Side-chain swaps in a minibinder against a Tissierellia antitoxin

The target is a ribbon-helix-helix domain protein from Tissierellia, the antitoxin component of a toxin-antitoxin system. Its sequence, possibly a single domain: MIEKLFNEIELALQNKISMPIHVFALYVQDYLCDNYDEMYKENAEVTEFLNEDLPEITDIAEYMNDELNNKFLKELKIEYDKAKELYYK

The starting binder, 89 residues long: SKKEEREALKFLKDSLAEAKETLKKLKAAKAKRKNPRIKAAMQAYQGILEELIAKAEILKGSDVSAKMKEILAGKLVRAIDKSRAVIAQ

Predicted structure:
């Protein structure tokens, strides 16, 4: 579950997704909400780390707002890099 | 614990009720708004609230964990806050 989320984030950061950025942000929020228990069983530390900040980071994104969507992606990359370090340590 | 479960369910139900009220206000504000950019943003948040409300109606009566109910309630609160901000524009 966690690596699948990482792969989706990687595609978004590479500008390889076909959906609008704010729609992707909602997808990430839904993924965390829908899969929290399974992600926690896989890796509790990474899941707690993601749940602490990722909801606020994804809330930065807004419909048709390039400035906020770019800010979202910048903060997402920082969170993602830290999450990967925790996951693969 | 049974206390955590009762508190999470109460938080979800309270957030759901507030989201329904906010959705009504957002629809009314959208109907009066002439600026097409703001109106489109209101339409986007209407869709977000409607989707979260539908999910909350299902999950409040389900066996999903207290933590997952708490996370969904948090998403409702953040969507309410964003919707109120758009209404104020």
């Amino acid at each position: 579950m966690i690596e699948k989320l990482f792969n989706e984030i990687e595609l978004a950061l590479q500008n390889k997704i076909s959906m609008p950025i704010h729609v992707f942000a909602l997808y990430v929020q839904d993924y965390l909400c829908d899969n929290y228990d399974e992600m926690y069983k896989e890796n509790a530390e990474v899941t707690e780390f993601l749940n602490e900040d990722l909801p606020e980071i994804t809330d930065i994104a807004e419909y048709m707002n390039d400035e906020l969507n770019n800010k979202f992606l910048k903060e997402l990359k920082i969170e993602y890099d830290k999450a990967k370090e925790l996951y693969y340590k | 614990s049974k206390k955590e479960e009762r508190e999470a369910l109460k938080f979800l139900k309270d957030s759901l009720a507030e989201a329904k009220e906010t959705l009504k206000k957002l629809k009314a504000a959208k109907a009066k708004r002439k600026n097409p950019r703001i109106k489109a943003a209101m339409q986007a948040y209407q869709g977000i609230l409607e989707e979260l409300i539908a999910k909350a109606e299902i999950l409040k009566g389900s066996d999903v964990s207290a933590k997952m109910k708490e996370i969904l309630a948090g998403k409702l609160v953040r969507a309410i806050d964003k919707s109120r901000a758009v209404i104020a524009q």

The site on the target is mostly helical. It mixes acidic residues, including Asp30, Asp34, Asp37 and Asp59, with less polar ones such as Val23, Leu26, Cys33 and Tyr36, and it takes in a loop carrying Ala61, Glu62 and Tyr63.

All structures and outcomes here come from a computer model, so they are plausible predictions that no experiment has checked. Each variant is compared with the reference, the best design so far, which at first is the starting binder.

What does K75Y do in the binder's third helix?

Prediction: It is disfavored by the calculation. An aromatic ring replaces a positive charge, but neither this variant nor the starting binder can be placed reliably on the target, so no contact explains the result.

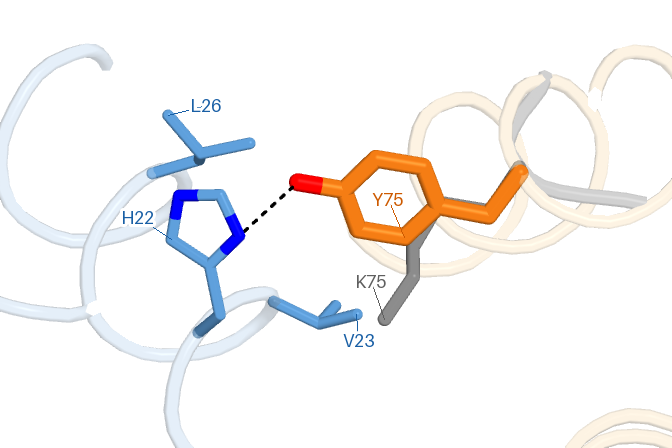
K75Y near target His22, Val23 and Leu26, with the old binder laid onto the new pose, the old side chain gray, the new one orange and target residues blue. These views use one predicted model apiece and draw its polar contacts as dashes; the discussion ignores those that don't recur across predictions.

How does tyrosine fare a turn earlier, as I71Y?

Prediction: The calculation disfavors this too. Tyrosine is larger and more polar than isoleucine, and the binder's placement is uncertain with either.

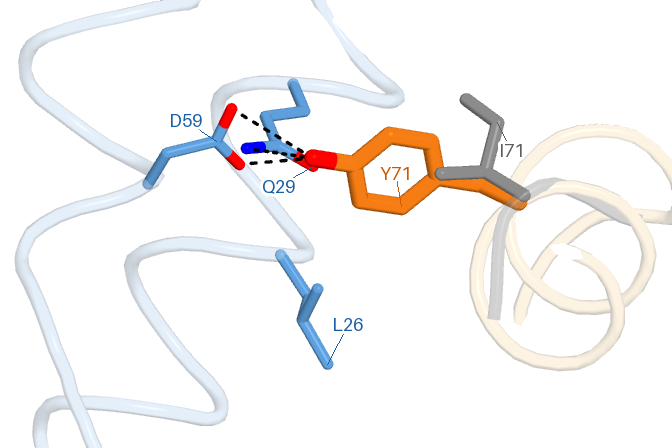
I71Y near target Leu26, Gln29 and Asp59, with the old binder laid onto the new pose.

What follows from E51D in the second helix?

Prediction: The calculation is indifferent, and Glu51 stays. The swap shortens the side chain, keeps its charge and leaves the pose unresolved.

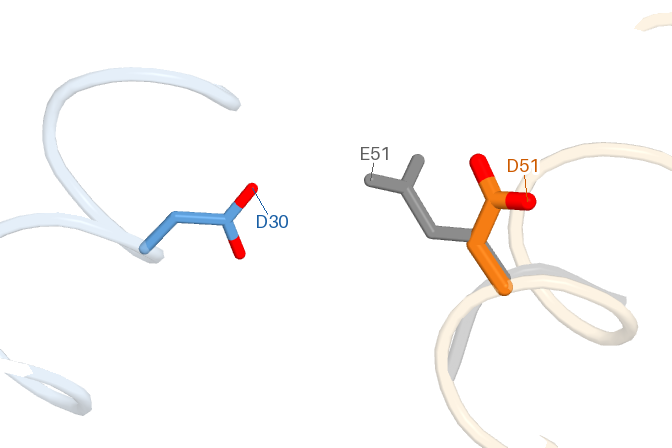
E51D beside target Asp30.

What about M68Y in the third helix?

Prediction: This variant is disfavored. A rigid ring replaces flexible methionine, with no dependable interface to show why that matters.

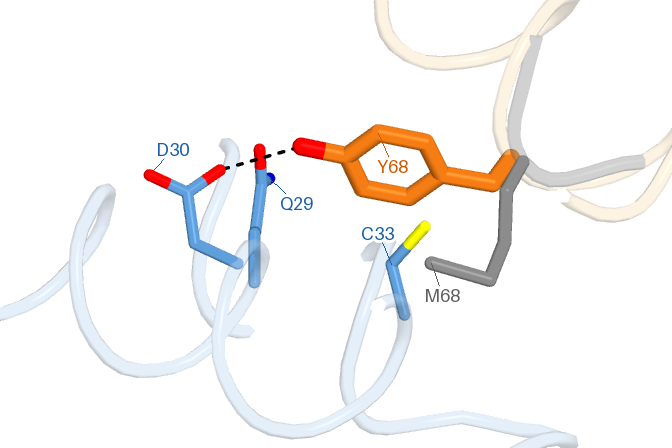
M68Y near target Gln29, Asp30 and Cys33, with the old binder laid onto the new pose.

What happens with K55A in the second helix?

Prediction: Alanine is disfavored by the calculation. It lacks lysine's charge and reach, though the docking is too doubtful to identify a lost partner.

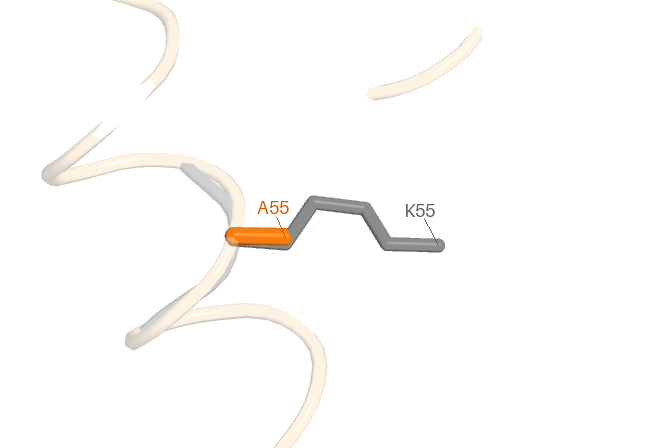
K55A with the old binder laid onto the new pose and no target residue near enough to draw.

And K55Y, at the same position?

Prediction: It is also disfavored, again without a settled pose. Since a small and a large neutral residue both fall short, the positive charge may be what counts.

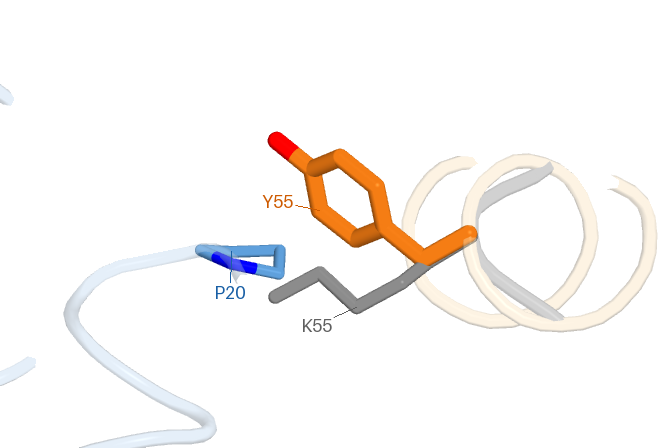
K55Y near target Pro20, with the old binder laid onto the new pose.

How does the third helix respond to R78N?

Prediction: The calculation disfavors the swap. A short neutral amide replaces a long cation, and neither has contacts that can be trusted.

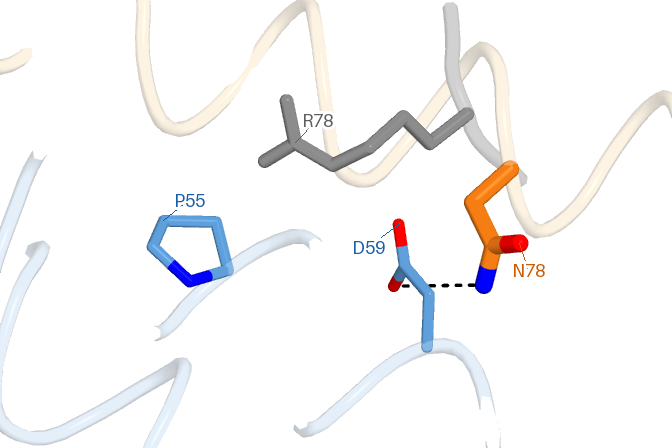
R78N beside target Pro55 and Asp59.

What does a charge do at binder position 71, as I71R?

Prediction: Arginine is disfavored, as tyrosine is. Both are longer and more polar than isoleucine, which hints that a compact residue suits the position, though the pose remains uncertain.

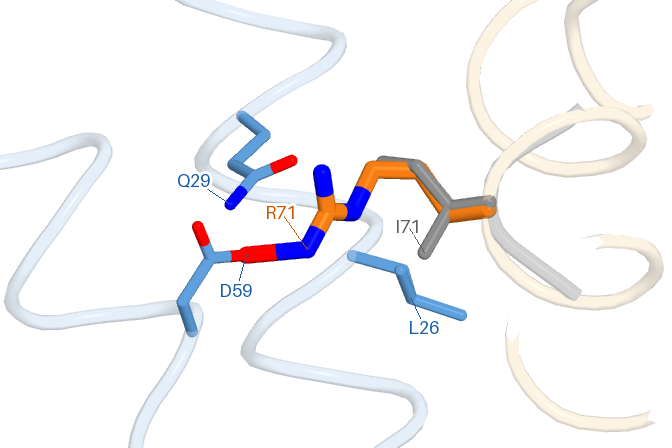
I71R near target Leu26, Gln29 and Asp59, with the old binder laid onto the new pose.

What comes of K82L, late in the third helix?

Prediction: Leucine is disfavored by the calculation. It trades charge for a greasy surface, and no clear binding arrangement emerges to explain the cost.

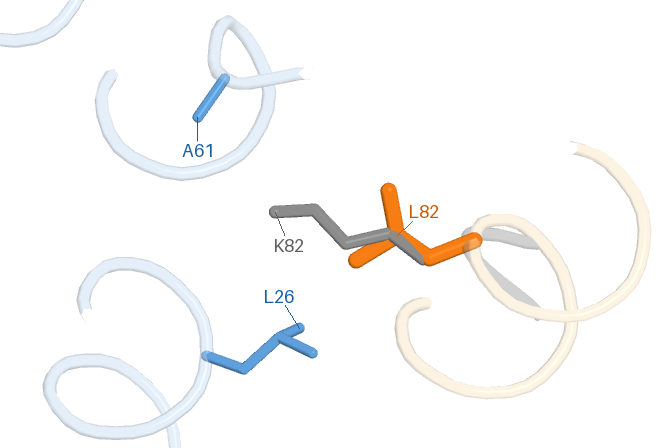
K82L near target Leu26 and Ala61, with the old binder laid onto the new pose.

How does leucine do a turn earlier, as R78L?

Prediction: It is disfavored, and the starting binder remains the reference. The placement is still unreliable, but losses with both asparagine and leucine suggest that Arg78's charge or length is useful.

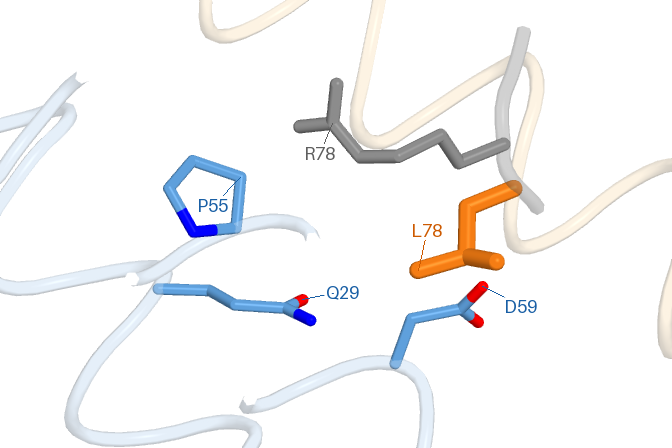
R78L beside target Gln29, Pro55 and Asp59.

What does L59W do in the second helix?

Prediction: It is strongly favored by the calculation and becomes the reference. The binder now takes a well-defined pose, with Trp59 resting against target Cys33. The broad indole ring probably covers this small, weakly polar side chain better than leucine can, although the earlier uncertainty prevents a direct comparison.

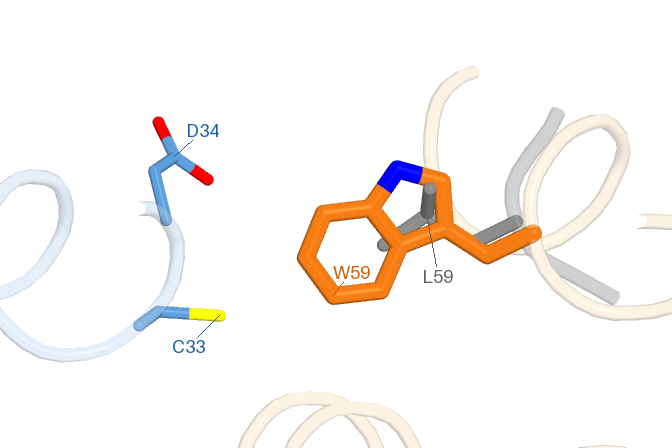
L59W beside target Cys33 and Asp34.

With Trp59 in place, what is the effect of K75N?

Prediction: The calculation strongly favors it, and it is carried forward. Binder Lys75 forms a salt bridge with target Asp30 and lies against Cys33, whereas Asn75 sits against target Gln29.

Elsewhere, binder Ala41 meets target Tyr63, binder Ile71 meets target Asn51, and binder Lys82 hydrogen-bonds to the backbone of target Ala61. Binder Arg78 loses its salt bridge to target Asp59. The shorter side chain may let the helices seat better along the site, outweighing the lost charge pairs.

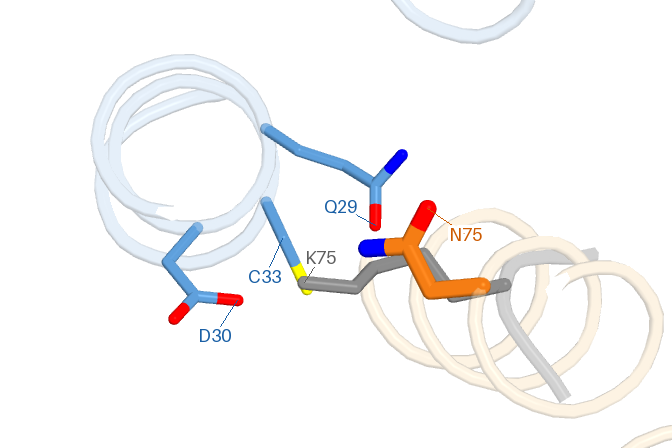
K75N beside target Gln29, Asp30 and Cys33.

What happens with A44F+I48R, both in the second helix?

Prediction: The pair is favored and joins the reference. Binder Ala44 only grazes target Tyr63, while Phe44 nestles among target His22, Val23, Leu26 and Tyr63. Binder Arg48 keeps isoleucine's contact with target Leu26 and adds a hydrogen bond to Gln29 and a salt bridge to Asp30. Binder Tyr45 now lies against target Tyr63 and hydrogen-bonds to its backbone, and binder Lys82 leans on target Glu62.

The phenyl ring appears to fill a largely hydrophobic patch, and arginine's nonpolar stem and charged tip suit its acidic border. Neither swap is tested alone, so the credit cannot be divided.

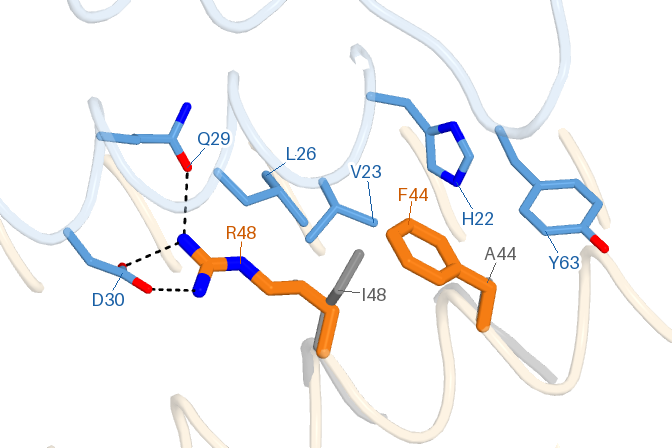
A44F+I48R among target His22, Val23, Leu26, Gln29, Asp30 and Tyr63.

How does F44S+K55N compare, in the same helix?

Prediction: It is strongly disfavored by the calculation, and the reference stands. The binder no longer has a reliable placement. Serine removes the ring that meets target His22, Val23, Leu26 and Tyr63, and asparagine removes the charge that pairs binder Lys55 with target Asp34. Either loss, or both, could be responsible.

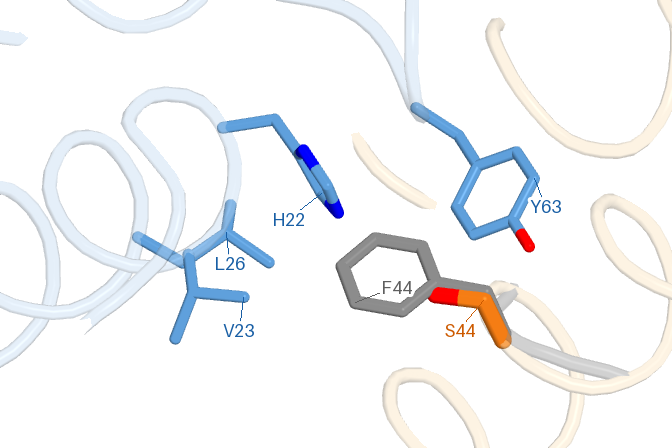
F44S near target His22, Val23, Leu26 and Tyr63, with the variant laid onto the earlier design's pose.

What about K67E+K82Y, at opposite ends of the third helix?

Prediction: The calculation disfavors this pair by a wide margin, and neither swap is kept. Binder Lys67 lies along target Tyr36, but Glu67 finds no lasting partner. Binder Lys82 hydrogen-bonds to the backbones of target Asp59 and Ala61 and forms a salt bridge with Glu62, whereas Tyr82 merely brushes target Leu26. Both swaps make the binder less positive, which probably suits this acidic site poorly, though their separate effects are unknown.

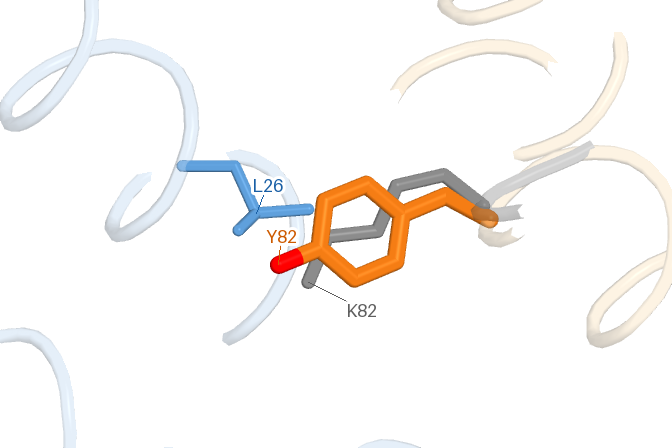
K82Y near target Leu26, with the old binder laid onto the new pose.

What results from R37V+I71T, in the second and third helices?

Prediction: The variant comes out about level, so the reference is unchanged. Binder position 37 only skims target Tyr63 as either arginine or valine. Binder Ile71 touches target Cys33, Tyr36 and Asn51, while the smaller Thr71 keeps just Cys33. The other contacts seem dispensable, unless the swaps offset each other.

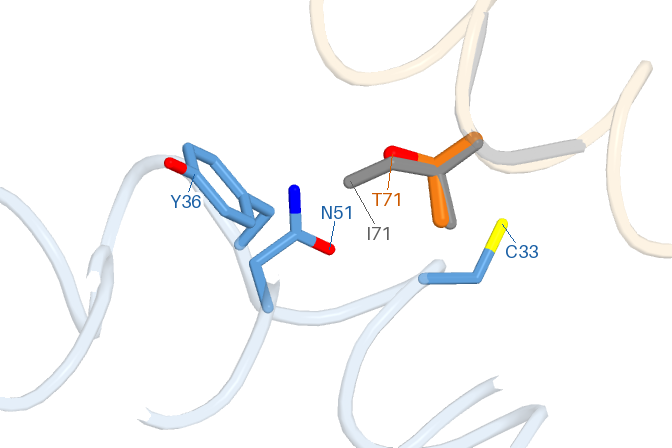
I71T beside target Cys33, Tyr36 and Asn51.

What does Y45R+L72V do in those same helices?

Prediction: The calculation neither favors nor disfavors it, and the reference stays. Binder Arg45 gives up tyrosine's packing and backbone hydrogen bond with target Tyr63 for a salt bridge to Glu62. Binder Val72 touches target Cys33, as leucine does.

Binder Lys55 and Arg78 gain salt bridges to target Asp30 and Glu56, respectively. Meanwhile binder Phe44 parts from target Val23, and binder Lys82 loses its hydrogen bond to target Ala61 and its packing against Glu62. The new charge pairs appear roughly to balance these losses.

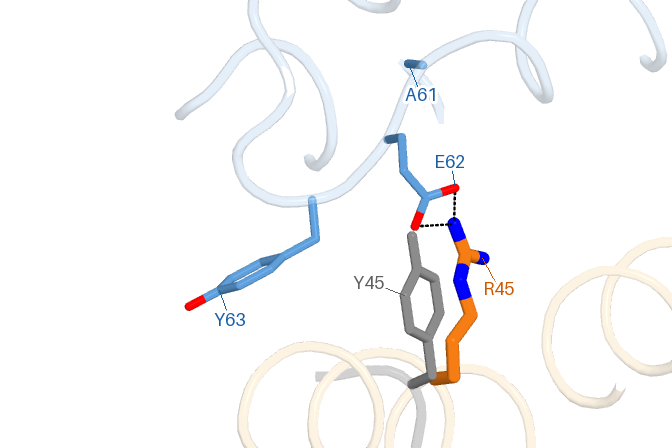
Y45R beside target Ala61, Glu62 and Tyr63.

The best design overall carries L59W+K75N+A44F+I48R. It is strongly favored over the starting binder, and its interface is predicted with confidence.

Its sequence: SKKEEREALKFLKDSLAEAKETLKKLKAAKAKRKNPRIKAAMQFYQGRLEELIAKAEIWKGSDVSAKMKEILAGNLVRAIDKSRAVIAQ

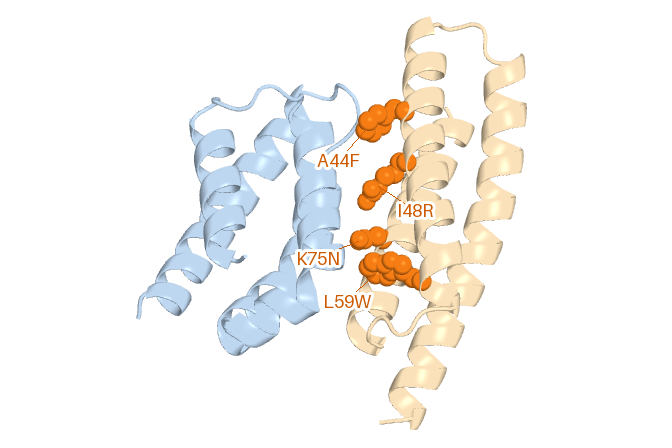
The whole final complex, with the target pale blue, the binder pale orange and the side chains that differ from the start as orange spheres.

For this target, the predictions favor a binder with aromatic anchors and well-placed positive charges. The clearest preferences are tryptophan at binder position 59, over target Cys33, and, alongside it, a short neutral asparagine at 75, against target Gln29. Binder Phe44 and Arg48 are favored together, with the ring on the target patch around Leu26 and Tyr63 and the arginine reaching Gln29 and Asp30.

Long positive side chains are preferred at binder positions 55, 78 and 82, facing target Asp34, Asp59 and Glu62. Binder positions 37, 45 and 72 tolerate the paired swaps tried, and 51 accepts either acid. The predictions argue against tyrosine at 68, 71 or 75, arginine at 71 and neutral residues at 55, 78 or 82, although much of that evidence comes from designs with uncertain poses. The largest predicted penalties come from giving up the binder's Phe44 together with Lys55, or Lys67 together with Lys82.